Substitutions in a minibinder directed at a DUF6036 domain-containing protein

The target is a DUF6036 domain-containing protein from the Bacteroidota/Chlorobiota group.

Target sequence: MLSNEFKEFARLLNDQKVEYLLVGGYAVVLYGYVRYTGDIDFWINPTKKNAAKVVEVLNDFGFGSLDLGVEDFTKEDQIIQLGYPPNRIDIITSVTGLTFSDSYSNRNSFTIEGVAIQTISLEDLKKNKKASGRYKDLDDLENL

Starting binder sequence: QPMPVIEVEVDRNGNVRIRENVNGRELDIEFDYNDPESADGASIVVRNGTVVVDTDNGVRIEIDEDGRVEVFPPRPPGLPWAVTKIHVER

Co-folded model of the target and the binder:
């Protein structure tokens, strides 16, 4: 299910104790609507302390030379995209219709191929899909 | 060969700034997506309400009517990674 790159990134997030939630297409698949998804989306808590942990994950993953800093992960409405489909990792600081603290408190943990993945609740995933409102989002909502 | 680095910012007024470093070639492109016909360094067309930007570095950027941004960096053979930063001010 997960690529080796996605598993290693998630393991690093866990090892550094990053506060994050899996969202987007992979979360949809985990809740039972199997369809193609070309990237993995990690919503991170955009606090200074948590952003510093994200920077360490990026350094450990091999992106240390890219001058990505804490400020890149504390701005609202920021997306950092790493790589290319079908192996693209997206790190996002905002999810439409939700706040991180509320969604994090309701998170579910899935174990996938030996890796724990902190995941948005089904309720919040539906809320996000409704608020986002693109055809793709409404299709996901119908099948969740 | 260095990985492509792309940065896209869209402000509340529809001003778009694209900064790129692809193979050491730097581009800095600015335009108004509400009037997208004047940008040095890129070809810009509107298709079904979507602004489609093709930069001289081979990066494609698409901005839909809702302000959602997608970026498609060039994919040279043997280079598995690009880094793209996207900021859309609400």
């Amino acid at each position: 299910m997960l690529s080796n790159e996605f598993k290693e990134f998630a393991r690093l997030l866990n090892d550094q104790k990053v506060e994050y939630l899996l969202v987007g297409g992979y979360a949809v698949v985990l809740y039972g609507y199997v369809r193609y998804t070309g990237d993995i989306d990690f919503w991170i808590n955009p606090t200074k302390k948590n952003a510093a942990k994200v920077v360490e994950v990026l350094n450990d993953f091999g992106f240390g030379s890219l001058d990505l800093g804490v400020e890149d992960f504390t701005k609202e409405d920021q997306i950092i995209q790493l790589g290319y489909p079908p192996n693209r990792i997206d790190i996002i600081t905002s999810v439409t219709g939700l706040t991180f603290s509320d969604s994090y408190s309701n998170r579910n943990s899935f174990t996938i191929e030996g890796v724990a993945i902190q995941t948005i609740s089904l309720e919040d995933l539906k809320k996000n899909k409704k608020a986002s409102g693109r055809y793709k989002d409404l299709d996901d909502l119908e099948n969740l | 060969q260095p990985m492509p680095v792309i940065e896209v910012e869209v402000d509340r007024n529809g001003n778009v700034r694209i900064r790129e470093n692809v193979n050491g070639r730097e581009l800095d492109i600015e335009f108004d997506y509400n009037d997208p016909e004047s940008a040095d360094g890129a070809s810009i067309v509107v298709r079904n309400g979507t602004v489609v930007v093709d930069t001289d570095n081979g990066v494609r950027i698409e901005i839909d009517e809702d302000g959602r941004v997608e970026v498609f960096p060039p994919r040279p053979p043997g280079l598995p990674w690009a880094v793209t930063k996207i900021h859309v001010e609400r």

All structures and effects on binding described here are computed rather than measured.

1. The starting design, the initial baseline, receives Arg68→Val, Leu79→Ile and Pro80→Val. Binder Arg68 hydrogen-bonds to the backbone of target Ser132 and rests against the like-charged target Arg134, while the other two residues graze target Tyr84. Predicted binding is greatly reduced. No reliable binding pose emerges, so contacts cannot explain the loss.

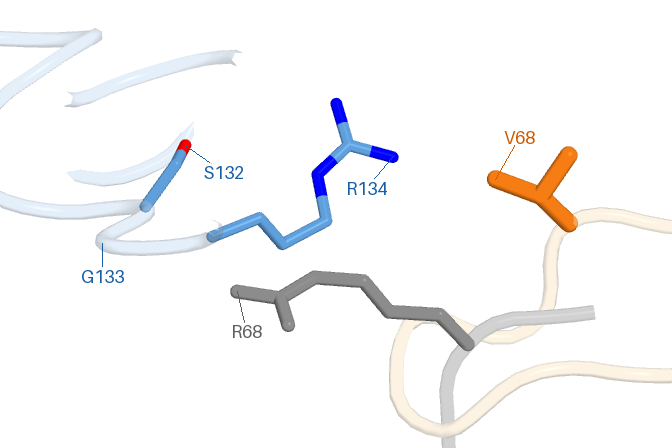
Arg68→Val, overlaid on the earlier design's pose near target Ser132 and Arg134, with the old side chain gray, the new one orange and target residues blue. Each close-up shows one of several predicted models, with close polar atoms joined by dashes; the description keeps to bonds found in a majority of the models.

2. Arg75→Val and Ala82→Leu alter two loop residues lying against target Tyr84, and Lys85→Ile replaces a strand residue that touches target Leu68 and Ile80 and forms a salt bridge with Asp72. The variant ranks far lower. Val75 and Ile85 make only glancing contacts, the bridge is gone, and binder Pro74 loses its backbone hydrogen bond to target Tyr84. Loosening at either site could be responsible.

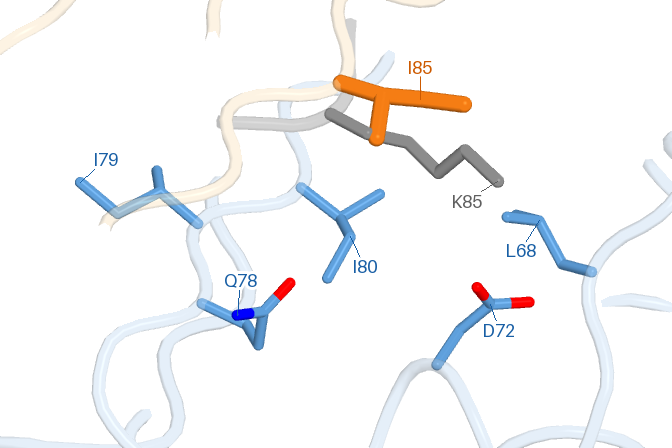
Lys85→Ile beside target Leu68, Asp72 and Ile80.

3. Gln1→Asn, Met3→Ile and Arg68→Val are combined. Gln1 has no persistent partner, Met3 touches target Phe63 and Leu66, and Arg68 meets target Ser132 and Arg134. Predicted binding is greatly improved, and this variant becomes the baseline. Ile3 keeps only the Phe63 contact. Val68 gives up the hydrogen bond but stays against target Arg134, which gains a salt bridge with binder Asp64. Relief of repulsion between the arginines is a plausible cause, although no substitution is isolated. Evidently Val68 alone does not account for the loss in variant 1.

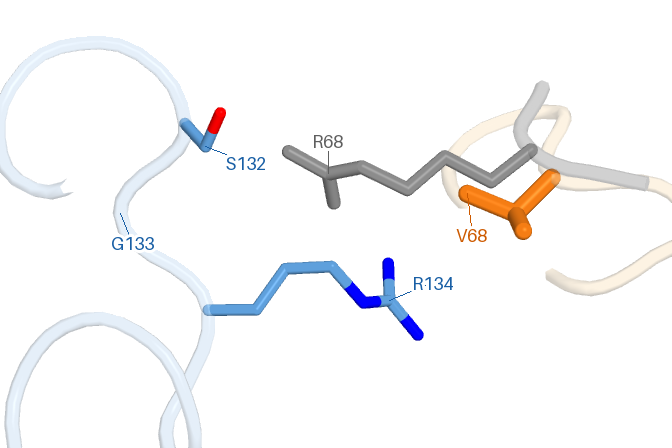
Arg68→Val beside target Ser132, Gly133 and Arg134.

4. This variant carries Pro74→Lys, Trp81→Tyr and Thr84→Ser. The backbones of Pro74 and Thr84 hydrogen-bond to target Tyr84 and Gln81 respectively, and Trp81 nestles among target Glu5, Phe61, Phe63, Leu82 and Gly83. Predicted affinity is much lower. Ser84 keeps its backbone bond, but Lys74 hardly reaches the target. Tyr81 gains a backbone bond to target Tyr84 while losing Glu5, Phe61 and Leu82, which suggests that the smaller ring underfills this largely hydrophobic site.

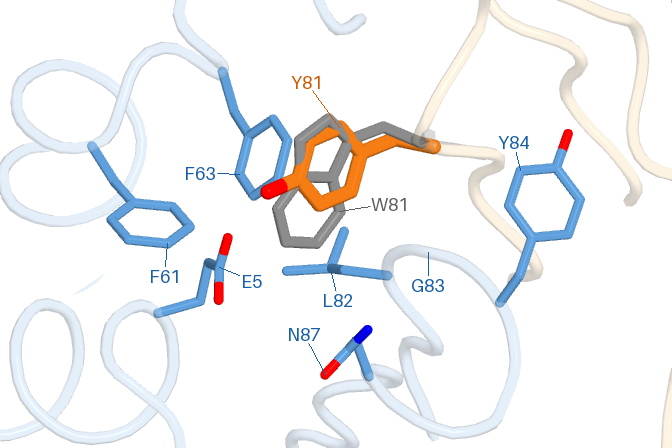
Trp81→Tyr among target Glu5, Phe61, Phe63 and Leu82.

5. Arg75→Lys, Lys85→Leu and Arg90→Asp replace basic residues that meet target Tyr84, Asp72 and Asp77 respectively. The result is a much poorer predicted binder. Lys75 still touches the tyrosine, and Leu85 lies against target Leu68 and Ile80 but cannot form a salt bridge. Asp90 scarcely contacts target Asp77. Removing positive charge opposite these aspartates probably contributes.

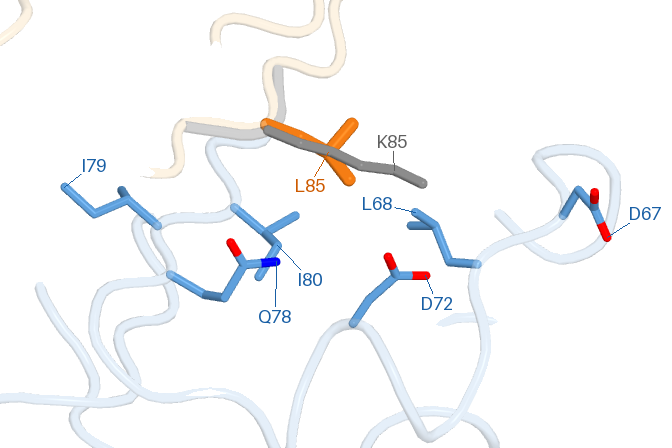
Lys85→Leu near target Leu68, Asp72 and Ile80.

6. Arg75→Ala and Ala82→Gln both change neighbours of target Tyr84; Ala82 also pairs its backbone with that of target Gly83. Predicted binding is sharply reduced. Both new residues still touch the tyrosine, and Gln82 adds a hydrogen bond to it, whereas binder Pro74 loses its own. The new bond may not compensate for a disturbed fit around the ring.

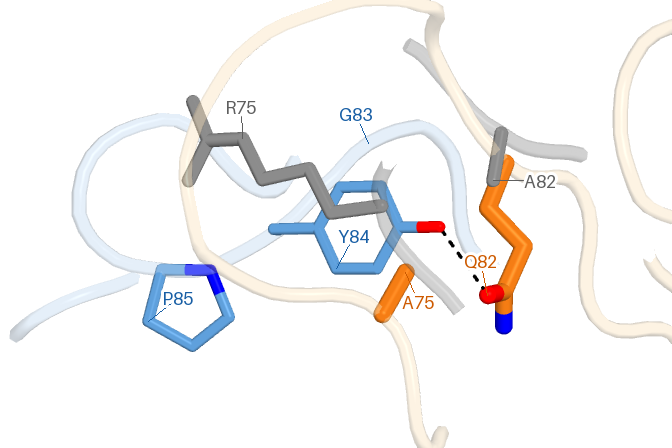
Ala82→Gln and Arg75→Ala around target Gly83, Tyr84 and Pro85.

7. Pro73→Val alters another contact with target Tyr84, and Ile86→Gln a strand residue whose backbone pairs with target Ile79. This design ranks lower. Both interactions survive and Gln86 adds a hydrogen bond to target Gln81, although binder Lys85 and His87 lose packing against target Asp72 and Lys75. Losing proline's rigidity or isoleucine's preference for strands might explain the decline.

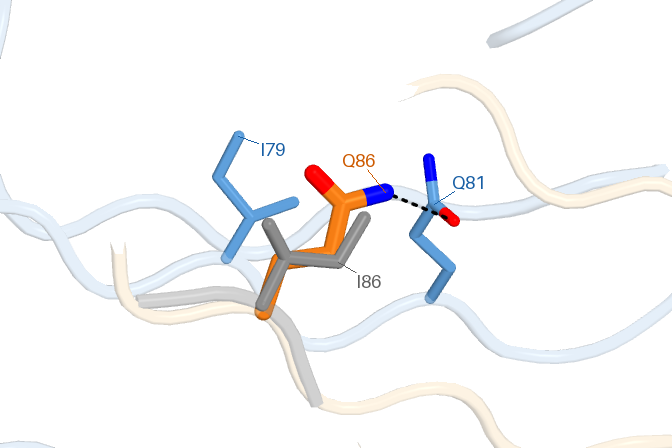
Ile86→Gln beside target Ile79 and Gln81.

8. Arg75→Leu and Pro80→Val come with Val83→Asn. Arg75 leans on target Tyr84, Pro80 brushes it, and Val83 sits among target Leu66, Leu68 and Leu82. Predicted affinity is far lower. The complex cannot be modelled with confidence, so the new contacts are unknown. A polar amide would be expected to suit the leucine cluster poorly, though the loop substitutions may also matter.

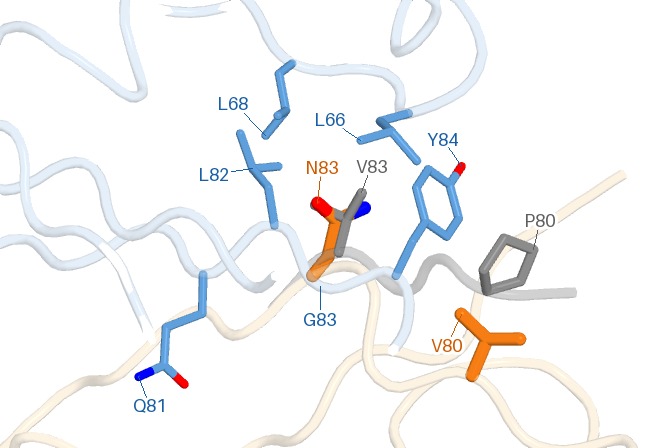
Val83→Asn and Pro80→Val with target Leu66, Leu68, Leu82 and Tyr84.

9. Glu9→Phe changes a residue without a lasting target contact, while Arg75→Ile and Pro80→Ser change close and marginal neighbours of target Tyr84. The variant is a far poorer predicted binder. The new residues roughly reproduce the old contacts, yet binder His87 loses its hold on target Lys75, Glu76 and Asp77. An altered loop or fold may shift the strand that carries it.

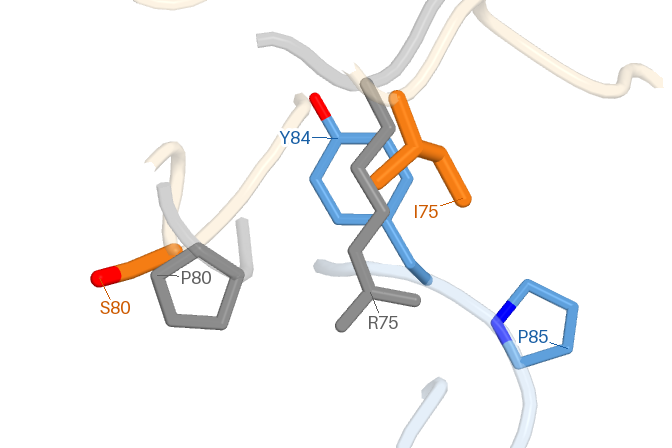
Arg75→Ile and Pro80→Ser near target Tyr84 and Pro85.

10. Pro73→Leu and Pro74→Ile replace adjacent prolines that engage target Tyr84, and Lys85→Ile replaces the partner of target Asp72. Predicted binding is reduced. Leu73 only skims the tyrosine, Ile74 has no stable contact, and Ile85 touches target Leu68 and Ile80 without the salt bridge. Added hydrophobicity apparently does not make up for these specific interactions.

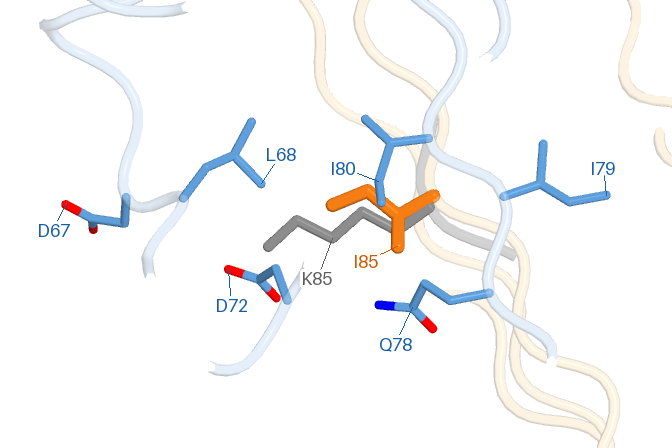
Lys85→Ile with target Leu68, Asp72 and Ile80.

11. Ile3→Val shortens a side chain touching target Phe63, while Arg75→Ser and Ala82→Ser act on contacts with target Tyr84. The design ranks much lower than the baseline. Val3 moves to target Leu66. Ser82 adds a hydrogen bond to the backbone of target Gly83, but neither serine lies against the tyrosine. That lost packing is a likely cost, even though binder Pro76 now meets Tyr84 in their place.

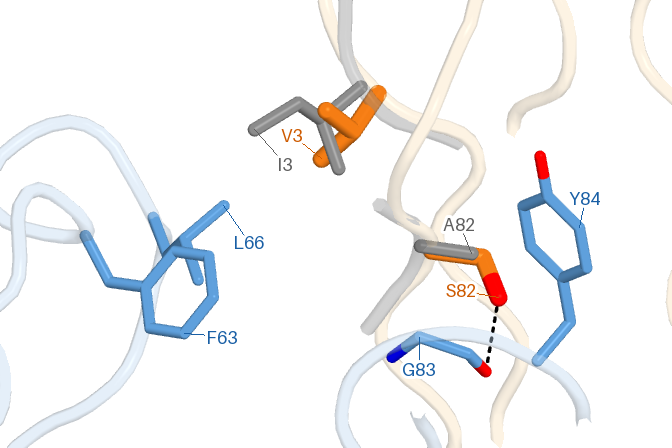
Ala82→Ser and Ile3→Val with target Phe63, Leu66, Gly83 and Tyr84.

12. Val68→Met, Ala82→Pro and Arg90→Lys affect residues touching target Arg134, Tyr84 and Asp77 respectively. Predicted affinity is markedly lower. All three contacts persist and Lys90 forms a salt bridge with Asp77, but the bridge between binder Asp64 and target Arg134 disappears. That loss may contribute, as may the constraint proline places on the backbone beside target Gly83.

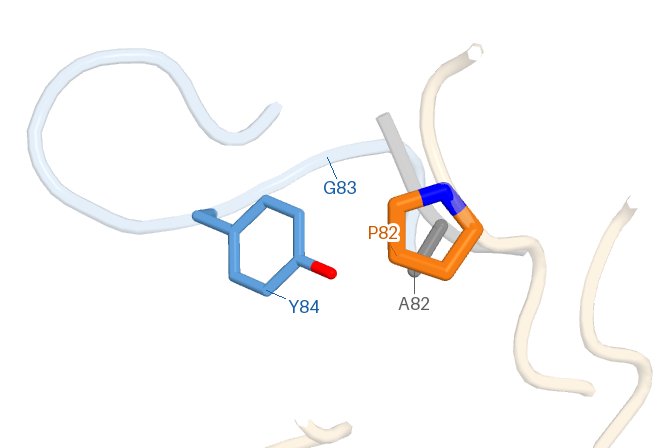
Ala82→Pro beside target Gly83 and Tyr84.

13. Pro73→Asp and Ala82→Ser replace two nonpolar contacts of target Tyr84 with polar residues. Together they give a much poorer predicted binder. Ser82 retains alanine's contacts, but Asp73 scarcely meets the tyrosine, which also loses its hydrogen bond with binder Pro74 and its packing with binder Arg75. Binder Asp64 again loses its salt bridge. The loop's contacts seem to depend on one another.

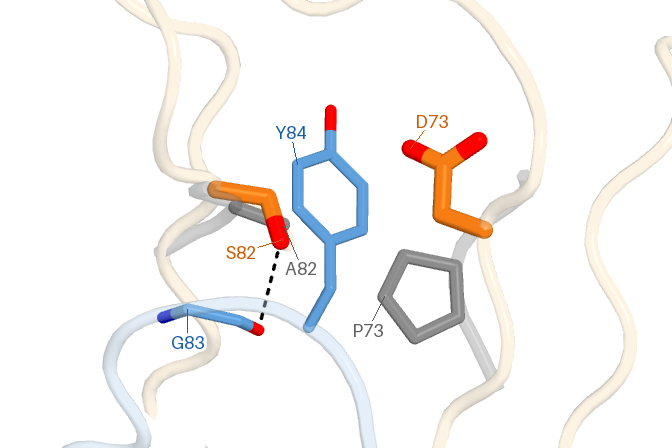
Ala82→Ser and Pro73→Asp near target Gly83 and Tyr84.

14. Pro76→Leu and Leu79→Val change loop residues that only brush target Tyr84. The variant ranks higher and becomes the baseline. Both new side chains remain peripheral, while binder Val83 gains a contact with target Phe63. The local contacts do not explain the gain; the loop may seat the adjoining strand more favorably.

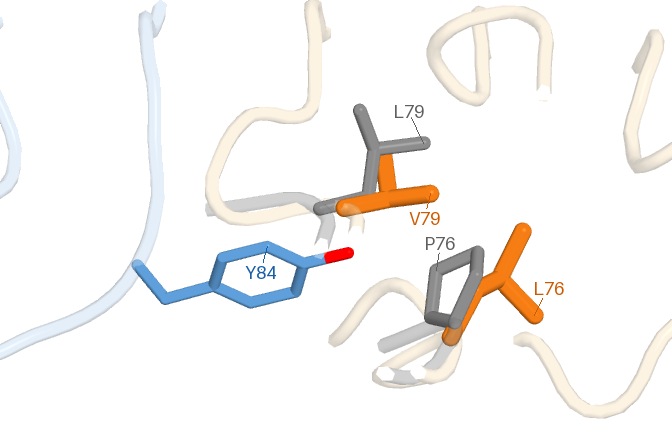
Pro76→Leu and Leu79→Val near target Tyr84.

15. Leu76→Phe, Val83→Ile and Thr84→Val are introduced together. Leu76 grazes target Tyr84, Val83 touches target Phe63 and the leucine cluster, and Thr84 pairs with the backbone of target Gln81. Predicted binding is essentially unchanged, and the baseline is retained. Phe76 has no regular partner, Ile83 keeps its contacts except target Leu82, and Val84 preserves the pairing. Both strand residues remain β-branched, which may explain the tolerance.

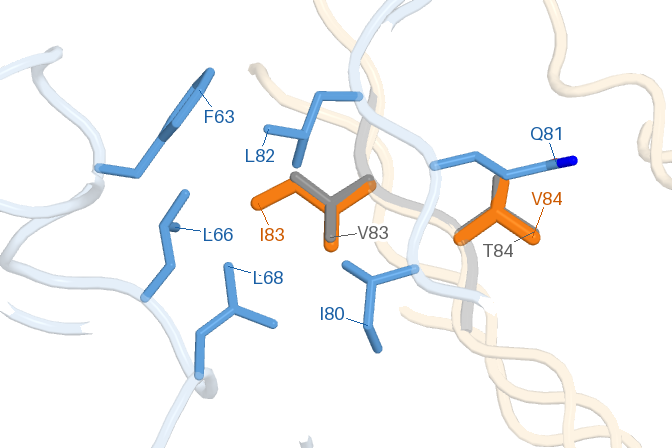
Val83→Ile and Thr84→Val with target Phe63, Leu66, Leu68, Gln81 and Leu82.

16. Asp66→Gln neutralizes a residue that forms a salt bridge with target Arg134, and Val88→Thr changes one in light contact with target Asp77. Predicted affinity is about the same, so neither substitution is kept. Gln66 still rests against the arginine, while binder Thr88 and Val71 gain backbone hydrogen bonds to target Asp77 and Arg88 respectively. These may offset the lost bridge.

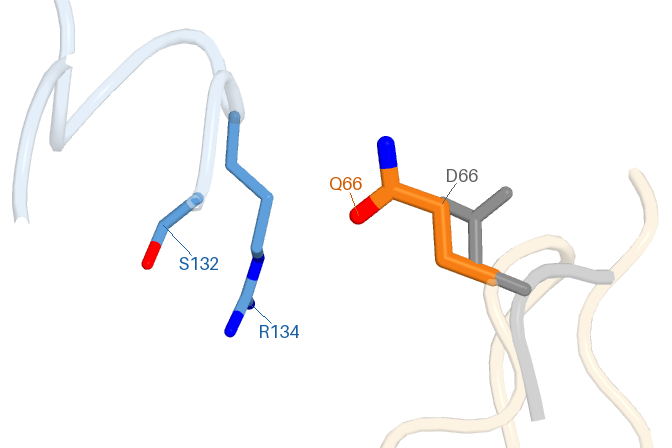
Asp66→Gln beside target Ser132 and Arg134.

The best design overall is variant 14, a far better predicted binder than the starting design. It carries Gln1→Asn, Met3→Ile, Arg68→Val, Pro76→Leu and Leu79→Val.

Final binder sequence: NPIPVIEVEVDRNGNVRIRENVNGRELDIEFDYNDPESADGASIVVRNGTVVVDTDNGVRIEIDEDGVVEVFPPRLPGVPWAVTKIHVER

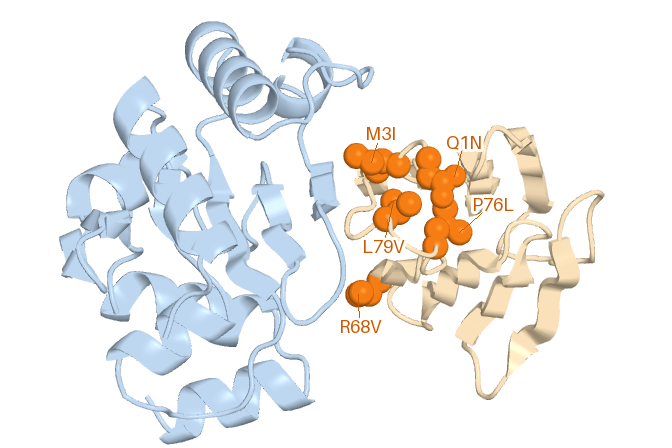
The whole final complex, with the target pale blue, the binder pale orange and side chains that differ from the start as orange spheres.

The predictions favor a binder whose residues 82, 84 and 86 pair with the backbone of target Gly83, Gln81 and Ile79. Along this segment they favor tryptophan at 81 against target Phe61 and Phe63, valine or isoleucine at 83 in the leucine cluster, and lysine at 85 opposite target Asp72, with His87 and a basic residue at 90 near target Asp77. Target Tyr84 is best accommodated by binder Pro73, Pro74, Arg75 and Ala82, and target Arg134 by a small neutral residue at 68 with an acidic neighbour.

The predictions disfavor positive charge beside target Arg134, a smaller ring at binder position 81, a polar residue at 83 and loss of charge at 85. Every variant that replaces binder Pro73, Pro74, Arg75, Pro80 or Ala82 also ranks lower, whereas positions 76 and 79 leave room for adjustment. Because the substitutions always come in groups, each of these preferences remains an inference.